The target was the bacterial chromosome partitioning protein ParB: MTAPPFQSGMRKQYFFRQSPRGLLAWDVDRLVDLTRDLPVRSVPLTEIRELEEHFFGEDEAPTWRSFATHVRLVFEAELAYPIIRASDGAVMDGMHRVTKALVLGRDAIDAVQFATDPAPDHVGCRPDDLPYDEPPDERRR

The starting design was an 83-residue minibinder: SEFDFSNARSSNNFFIALLRLVFAKERGLDISDEEKRRRLADFVAAQLREFPGPKNQRFFLDLARELFGADFVRYVLRRFREQ

Computed backbone of the complex, before any changes:
Amino acid sequence: MTAPPFQSGMRKQYFFRQSPRGLLAWDVDRLVDLTRDLPVRSVPLTEIRELEEHFFGEDEAPTWRSFATHVRLVFEAELAYPIIRASDGAVMDGMHRVTKALVLGRDAIDAVQFATDPAPDHVGCRPDDLPYDEPPDERRR
Amino acid sequence: SEFDFSNARSSNNFFIALLRLVFAKERGLDISDEEKRRRLADFVAAQLREFPGPKNQRFFLDLARELFGADFVRYVLRRFREQ
């Protein structure tokens, strides 16, 4: 599986998924708006499949800069904001919150989940070609 | 308040393993306490086995050295060899 590029917490973020039509991207700010009124549920961390995936790839240590950036994002993550899950359970937003909850020794994390996934904002995109110049929503801090 | 390493084997990836080490340092784990030092060293040794690639092992040991010092890393390697 090819991991999407890292997105800074101070910039607009996207959720990516591979498809036969190329890379799909969802604007996380739109996902936050779409999920504002969805019920919040406590989800066991054992159900978060991404925790079992290689974050940096098999035997591919991070650079010190990349590691420090991810550490900062985990420390800054705010567990009061529910993560956002797709209908199949994929984490669309909040993996730094999931990671924080796990290392703090919690068993579960608050989440909202789409019953039906929204259409992607971009299809057949390259991550580098997407707009990133808007400030991120505070929920992702 | 105590550092719980019990779930590291069942829901772990390399970033999480590194992060647990960072959090132990940030939350003030006192390795002058022999039992805490031994538990932390055994955790690191277990991660070296779980992520055996040489780049992963080097980065993990370099991080441990930065956070807890060279003497701690020597202790880790001794325990790793003994297991």

The site combined a hydrophobic patch on the target's helices (W64, F67, V74, F75, L102, V103) with an acidic and aromatic stretch running from E52 to P62. The binder's first helix lay across the patch, while its third helix met target P62, W64 and F67. Every structure and binding outcome described here was computed rather than measured. Each trial altered the best design so far, termed the parent sequence.

The first trial, V22F with F23M, left predicted affinity essentially unchanged. In the binder's first helix, F22 added target V71 to its contacts with F67 and F75, whereas M23 kept F75 but lost V74, V103 and L104. The pose shifted, gain and loss perhaps cancelling, and the parent sequence was retained.

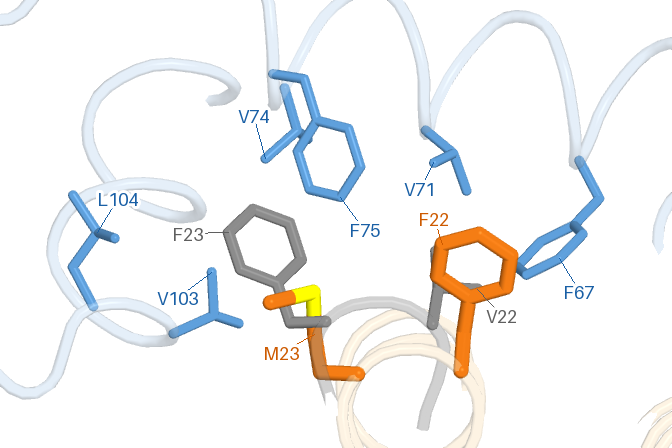
V22F and F23M are shown near target F67, V71, V74 and F75, with old side chains gray, new ones orange and target residues blue. These views use one predicted model apiece and draw its polar contacts as dashes; the text counts only contacts that most of the models share.

With S6R and N56Q, predicted affinity was higher. Binder loop position 6 made no steady contact in either form. In the third helix, N56 had only grazed target E60 and A61, but the longer Q56 lay against D59 and E60 and hydrogen-bonded to the E60 backbone, making it the likelier contributor. Both swaps were kept.

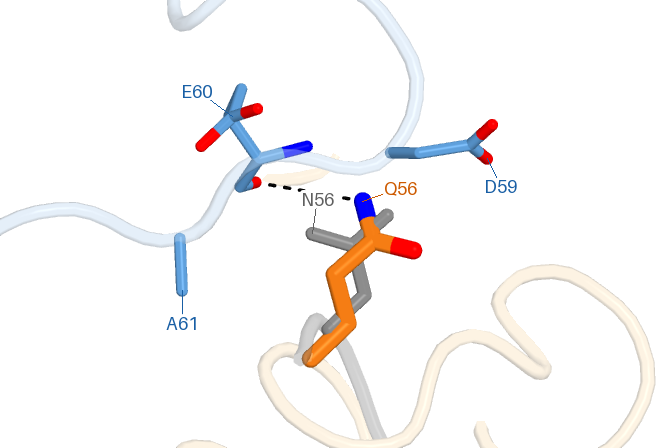
N56Q is shown beside target D59, E60 and A61.

V22I and D62S together lowered predicted affinity. I22 met target F67 and F75 just as valine had, while S62, in the third helix, nearly lost W64. Binder F14 also left target P62, although K55 and Q56 gained backbone hydrogen bonds to target D59. These mixed changes did not identify a cause.

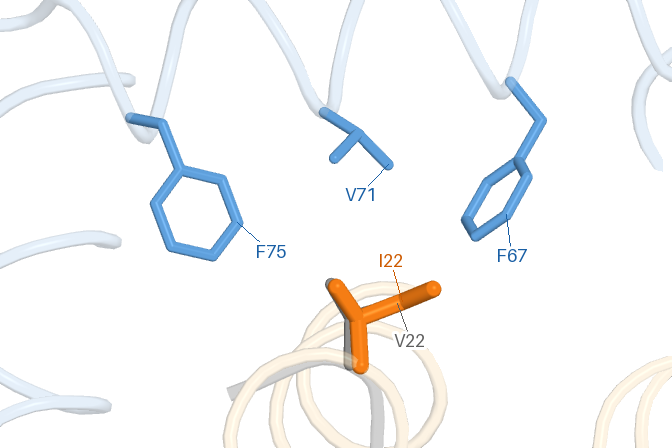
V22I is shown against target F67, V71 and F75.

For S11N with F14K, predicted affinity was far lower, and no reliable pose emerged. Binder loop residue S11 had only brushed the target, but F14, in the first helix, had rested on target A61 and P62, a nonpolar surface that probably suited a ring better than a charged lysine.

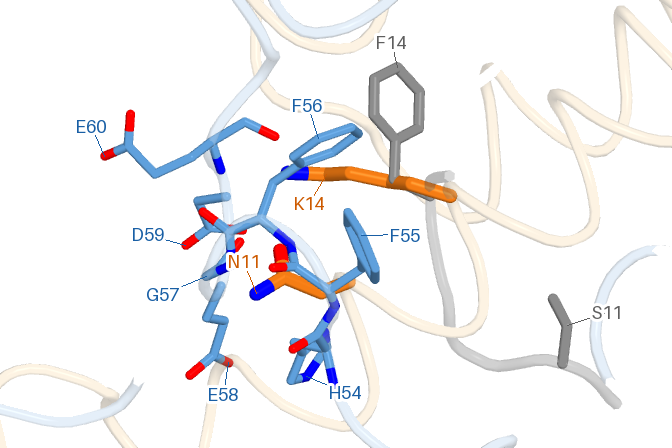
S11N and F14K are overlaid on the earlier pose, near target H54 to E60.

The pairing of F14W and I16T also gave far lower predicted affinity. W14 kept target A61 and P62 and added F56, while the smaller, polar T16 kept L102 but lost T99. Binder L15's predecessor at that position, F15, lost target V74, and L18 lost P62, so the swaps may have unsettled the first helix.

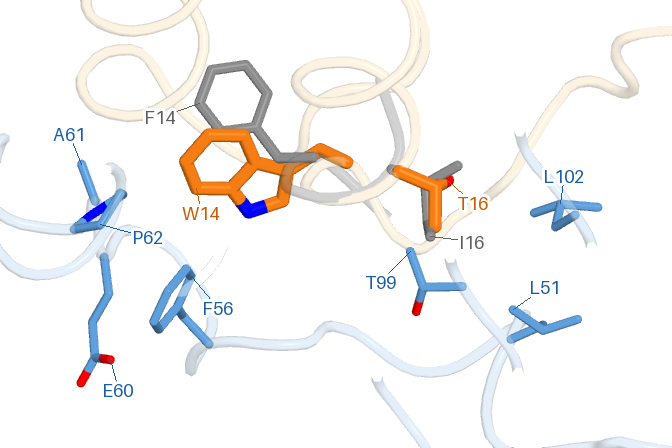
F14W and I16T are shown with target F56, A61, P62, T99 and L102.

Combining F15L with D62S raised predicted affinity, and the variant became the parent sequence. L15 stayed among target F55, F56, F67 and H70 but no longer reached V74 or T99, and binder V22 gained target V71. The smaller side chain may have let the helix seat differently. As in the earlier D62S variant, S62 scarcely met target W64, and binder K55 engaged target D59.

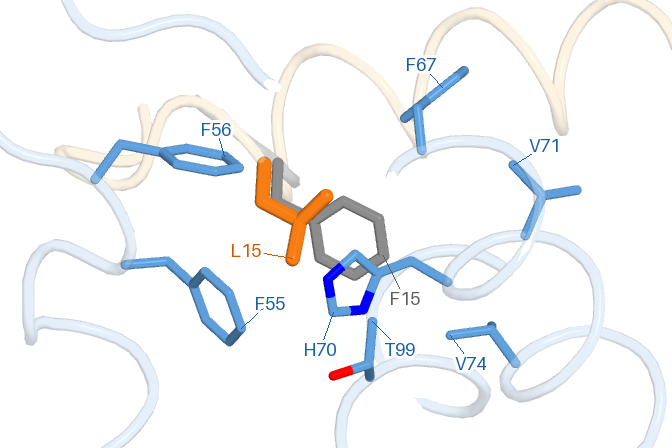
F15L is shown among target F55, F56, F67, H70, V74 and T99.

After F14Y and F59A, predicted affinity fell sharply and the binder could not be placed with confidence. Tyrosine added a hydroxyl to a ring that had contacted target F56, A61 and P62. Alanine removed the third-helix ring that had spanned target A61, P62, W64 and F67, probably the greater loss.

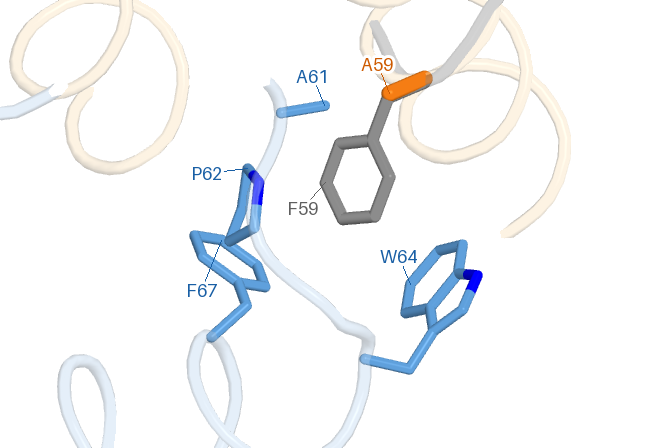
F59A is overlaid on the earlier pose, with target A61, P62, W64 and F67.

N13R with L15F made predicted affinity far lower. Binder loop residue N13 had hydrogen-bonded to the backbone of target E53; arginine instead formed a salt bridge with E52 and leaned on H54. The pose shifted, and F15 met target F67, H70 and V74 but not F55 or F56. The new charge pair apparently did not offset the lost contacts.

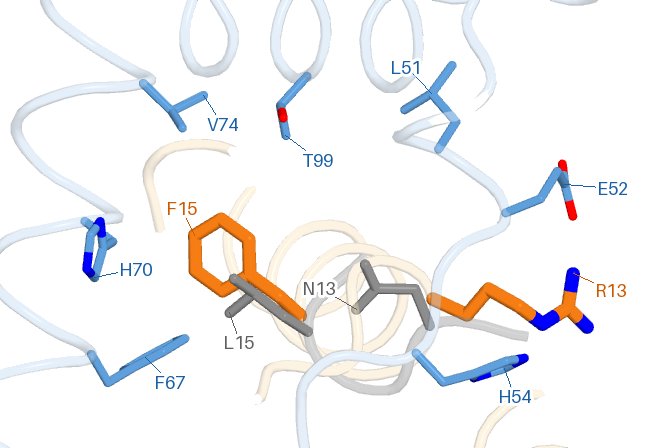
N13R and L15F are shown with target E52, H54, F67, H70 and V74.

The swaps L15I and F59P yielded far lower predicted affinity and no dependable pose. Isoleucine branches close to the backbone and may have fitted poorly between target F55, F56, F67 and H70. Proline both removed the ring facing target W64 and risked distorting the binder's third helix.

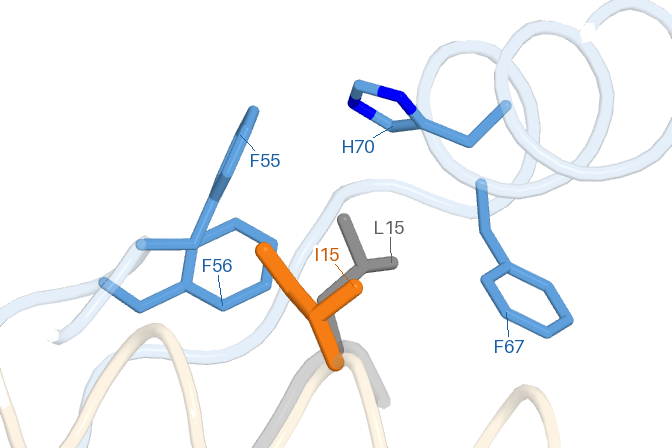
L15I is overlaid on the earlier pose, among target F55, F56, F67 and H70.

N12D and E66K brought higher predicted affinity, and both were carried forward. In the binder's loop, D12 gave up asparagine's backbone hydrogen bond to target H54 and only skimmed L102. In the third helix, K66 lay against target W64, which glutamate had hardly reached, and S62 now contacted it too. Lysine's long chain and positive charge suit a tryptophan ring, which may explain the gain.

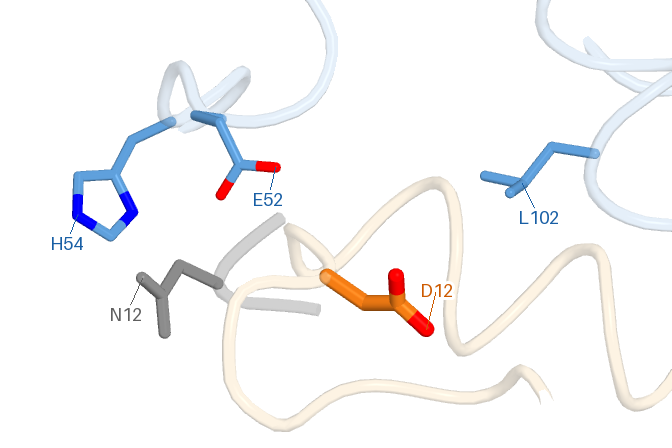
N12D is shown near target E52, H54 and L102.

With I16L and F59V, predicted affinity dropped steeply, and the pose was uncertain. Leucine was a modest change to a side chain touching target L102, whereas valine was probably too short to bridge target P62, W64 and F67 as phenylalanine had.

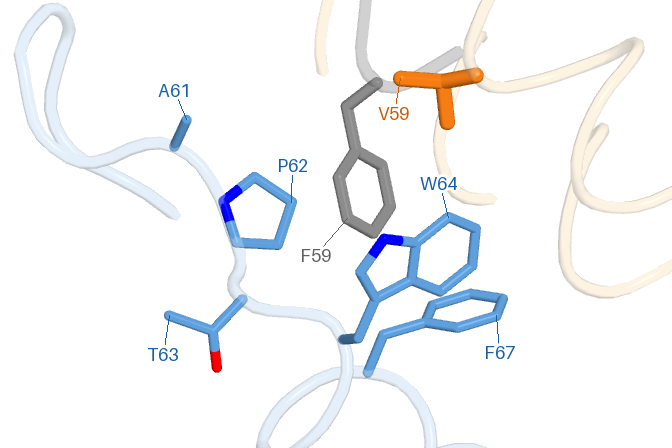
F59V is shown with target A61, P62, W64 and F67.

V22Y with F59W likewise produced far lower predicted affinity, without a credible pose. Both swaps added bulk beside target F67. Since phenylalanine had been accommodated at binder position 22 in the first trial, ring size there seemed a weaker explanation than tyrosine's hydroxyl or crowding by W59.

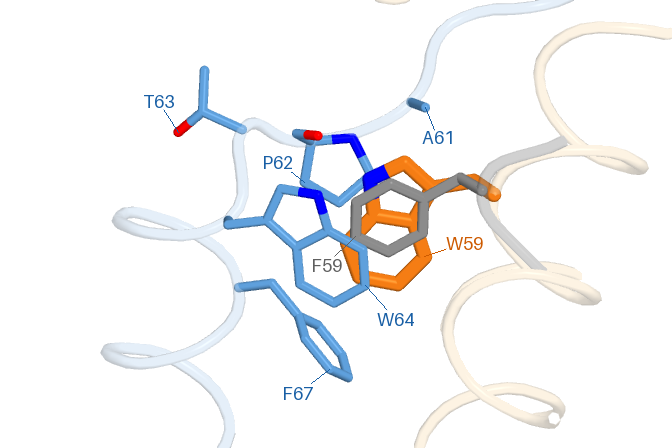
F59W is overlaid on the earlier pose, beside target P62, W64 and F67.

Restoring two starting residues, through L15F and Q56N, lowered predicted affinity. F15 regained target V74 and T99, but binder L18 lost target P62, V22 exchanged V71 for F75, and R27 lost L104. N56 hydrogen-bonded to the backbone of target D59 and A61 but lacked glutamine's packing. A wider reach at position 15 thus did not guarantee a better design.

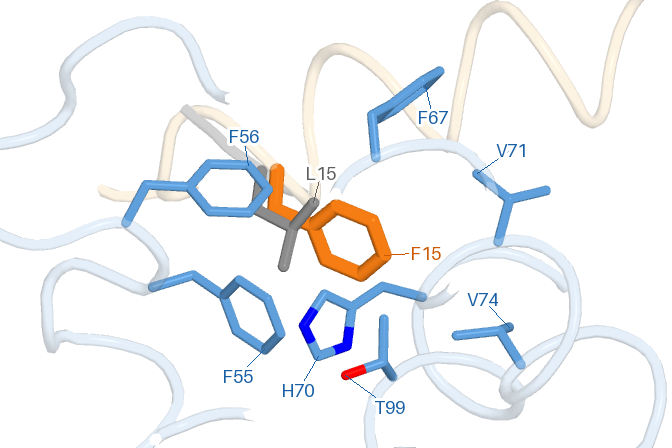
L15F is shown among target F55, F56, F67, H70, V74 and T99.

When D12I accompanied F59W, predicted affinity was far lower and no pose could be trusted. Binder D12 had made little contact to lose, though isoleucine may have altered its loop. Tryptophan had now given this outcome with two different partners, suggesting that it fitted poorly between target P62, W64 and F67.

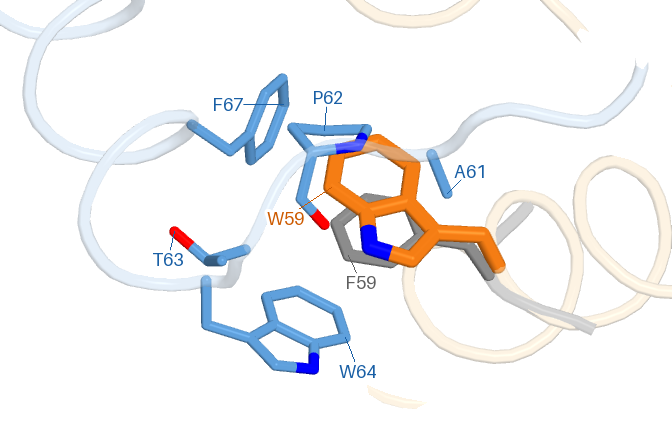
F59W is superimposed on the earlier pose, near target A61, P62, W64 and F67.

L15A and P54A reduced predicted affinity greatly. A15 kept target F55 and F56 but lost F67 and H70, while binder position 54, in the third helix, lost a slight contact with target D59. The pose shifted, bringing binder L19 onto target H70 and parting K55 from D59. Alanine probably left the pocket underfilled.

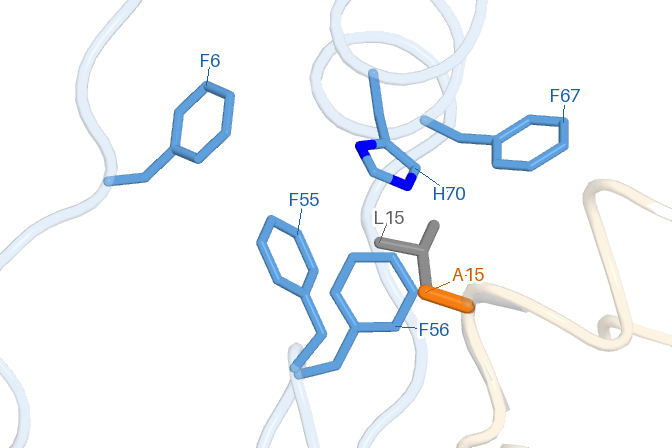
L15A is shown with target F55, F56, F67 and H70.

For D12V with L63Y, predicted affinity was again far lower, with no convincing pose. Valine placed a hydrophobic group in the binder's loop. In the third helix, L63 had nestled against target W64 and F67, where a larger ring bearing a hydroxyl may not have fitted.

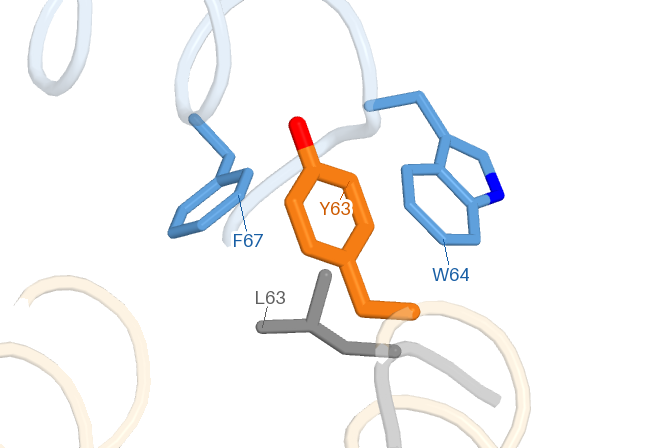
L63Y is shown against target W64 and F67.

I16M together with K55R gave lower predicted affinity. M16 added target T99 to its contact with L102, and R55 preserved lysine's packing and backbone hydrogen bond with target D59. The contacts did not account for the decline.

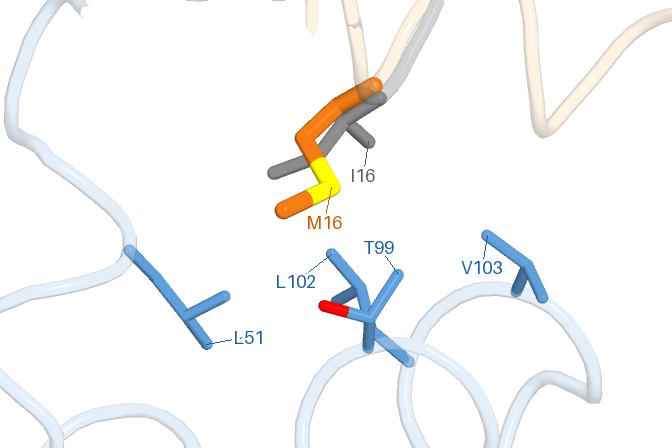
I16M is shown near target L51, T99, L102 and V103.

The best design overall carried S6R, N12D, F15L, N56Q, D62S and E66K. Its interface was modelled with confidence, and its predicted affinity was far higher than that of the starting design. Its sequence was: SEFDFRNARSSDNFLIALLRLVFAKERGLDISDEEKRRRLADFVAAQLREFPGPKQQRFFLSLARKLFGADFVRYVLRRFREQ

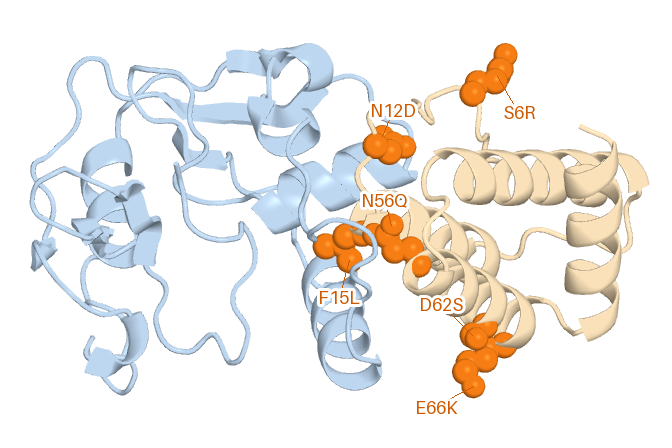
The final complex is shown with the target pale blue, the binder pale orange and side chains differing from the start as orange spheres.

Because swaps came in pairs, individual preferences remained inferences. The predictions favored a closely fitted hydrophobic core: binder F14 on target F56, A61 and P62, leucine at 15 among target F55, F56, F67 and H70, and binder F59 and L63 against target W64 and F67. Binder I16, V22 and F23 extended this surface over target L102, V71 and F75, respectively. At the rim, the predictions favored N13 bonding to the target E53 backbone, K55 and Q56 along the target's acidic loop at D59 and E60, and K66 on target W64. They argued against replacing binder F14 or F59, even with other aromatics, against shrinking position 15 to alanine, and against tyrosine at 22 or 63.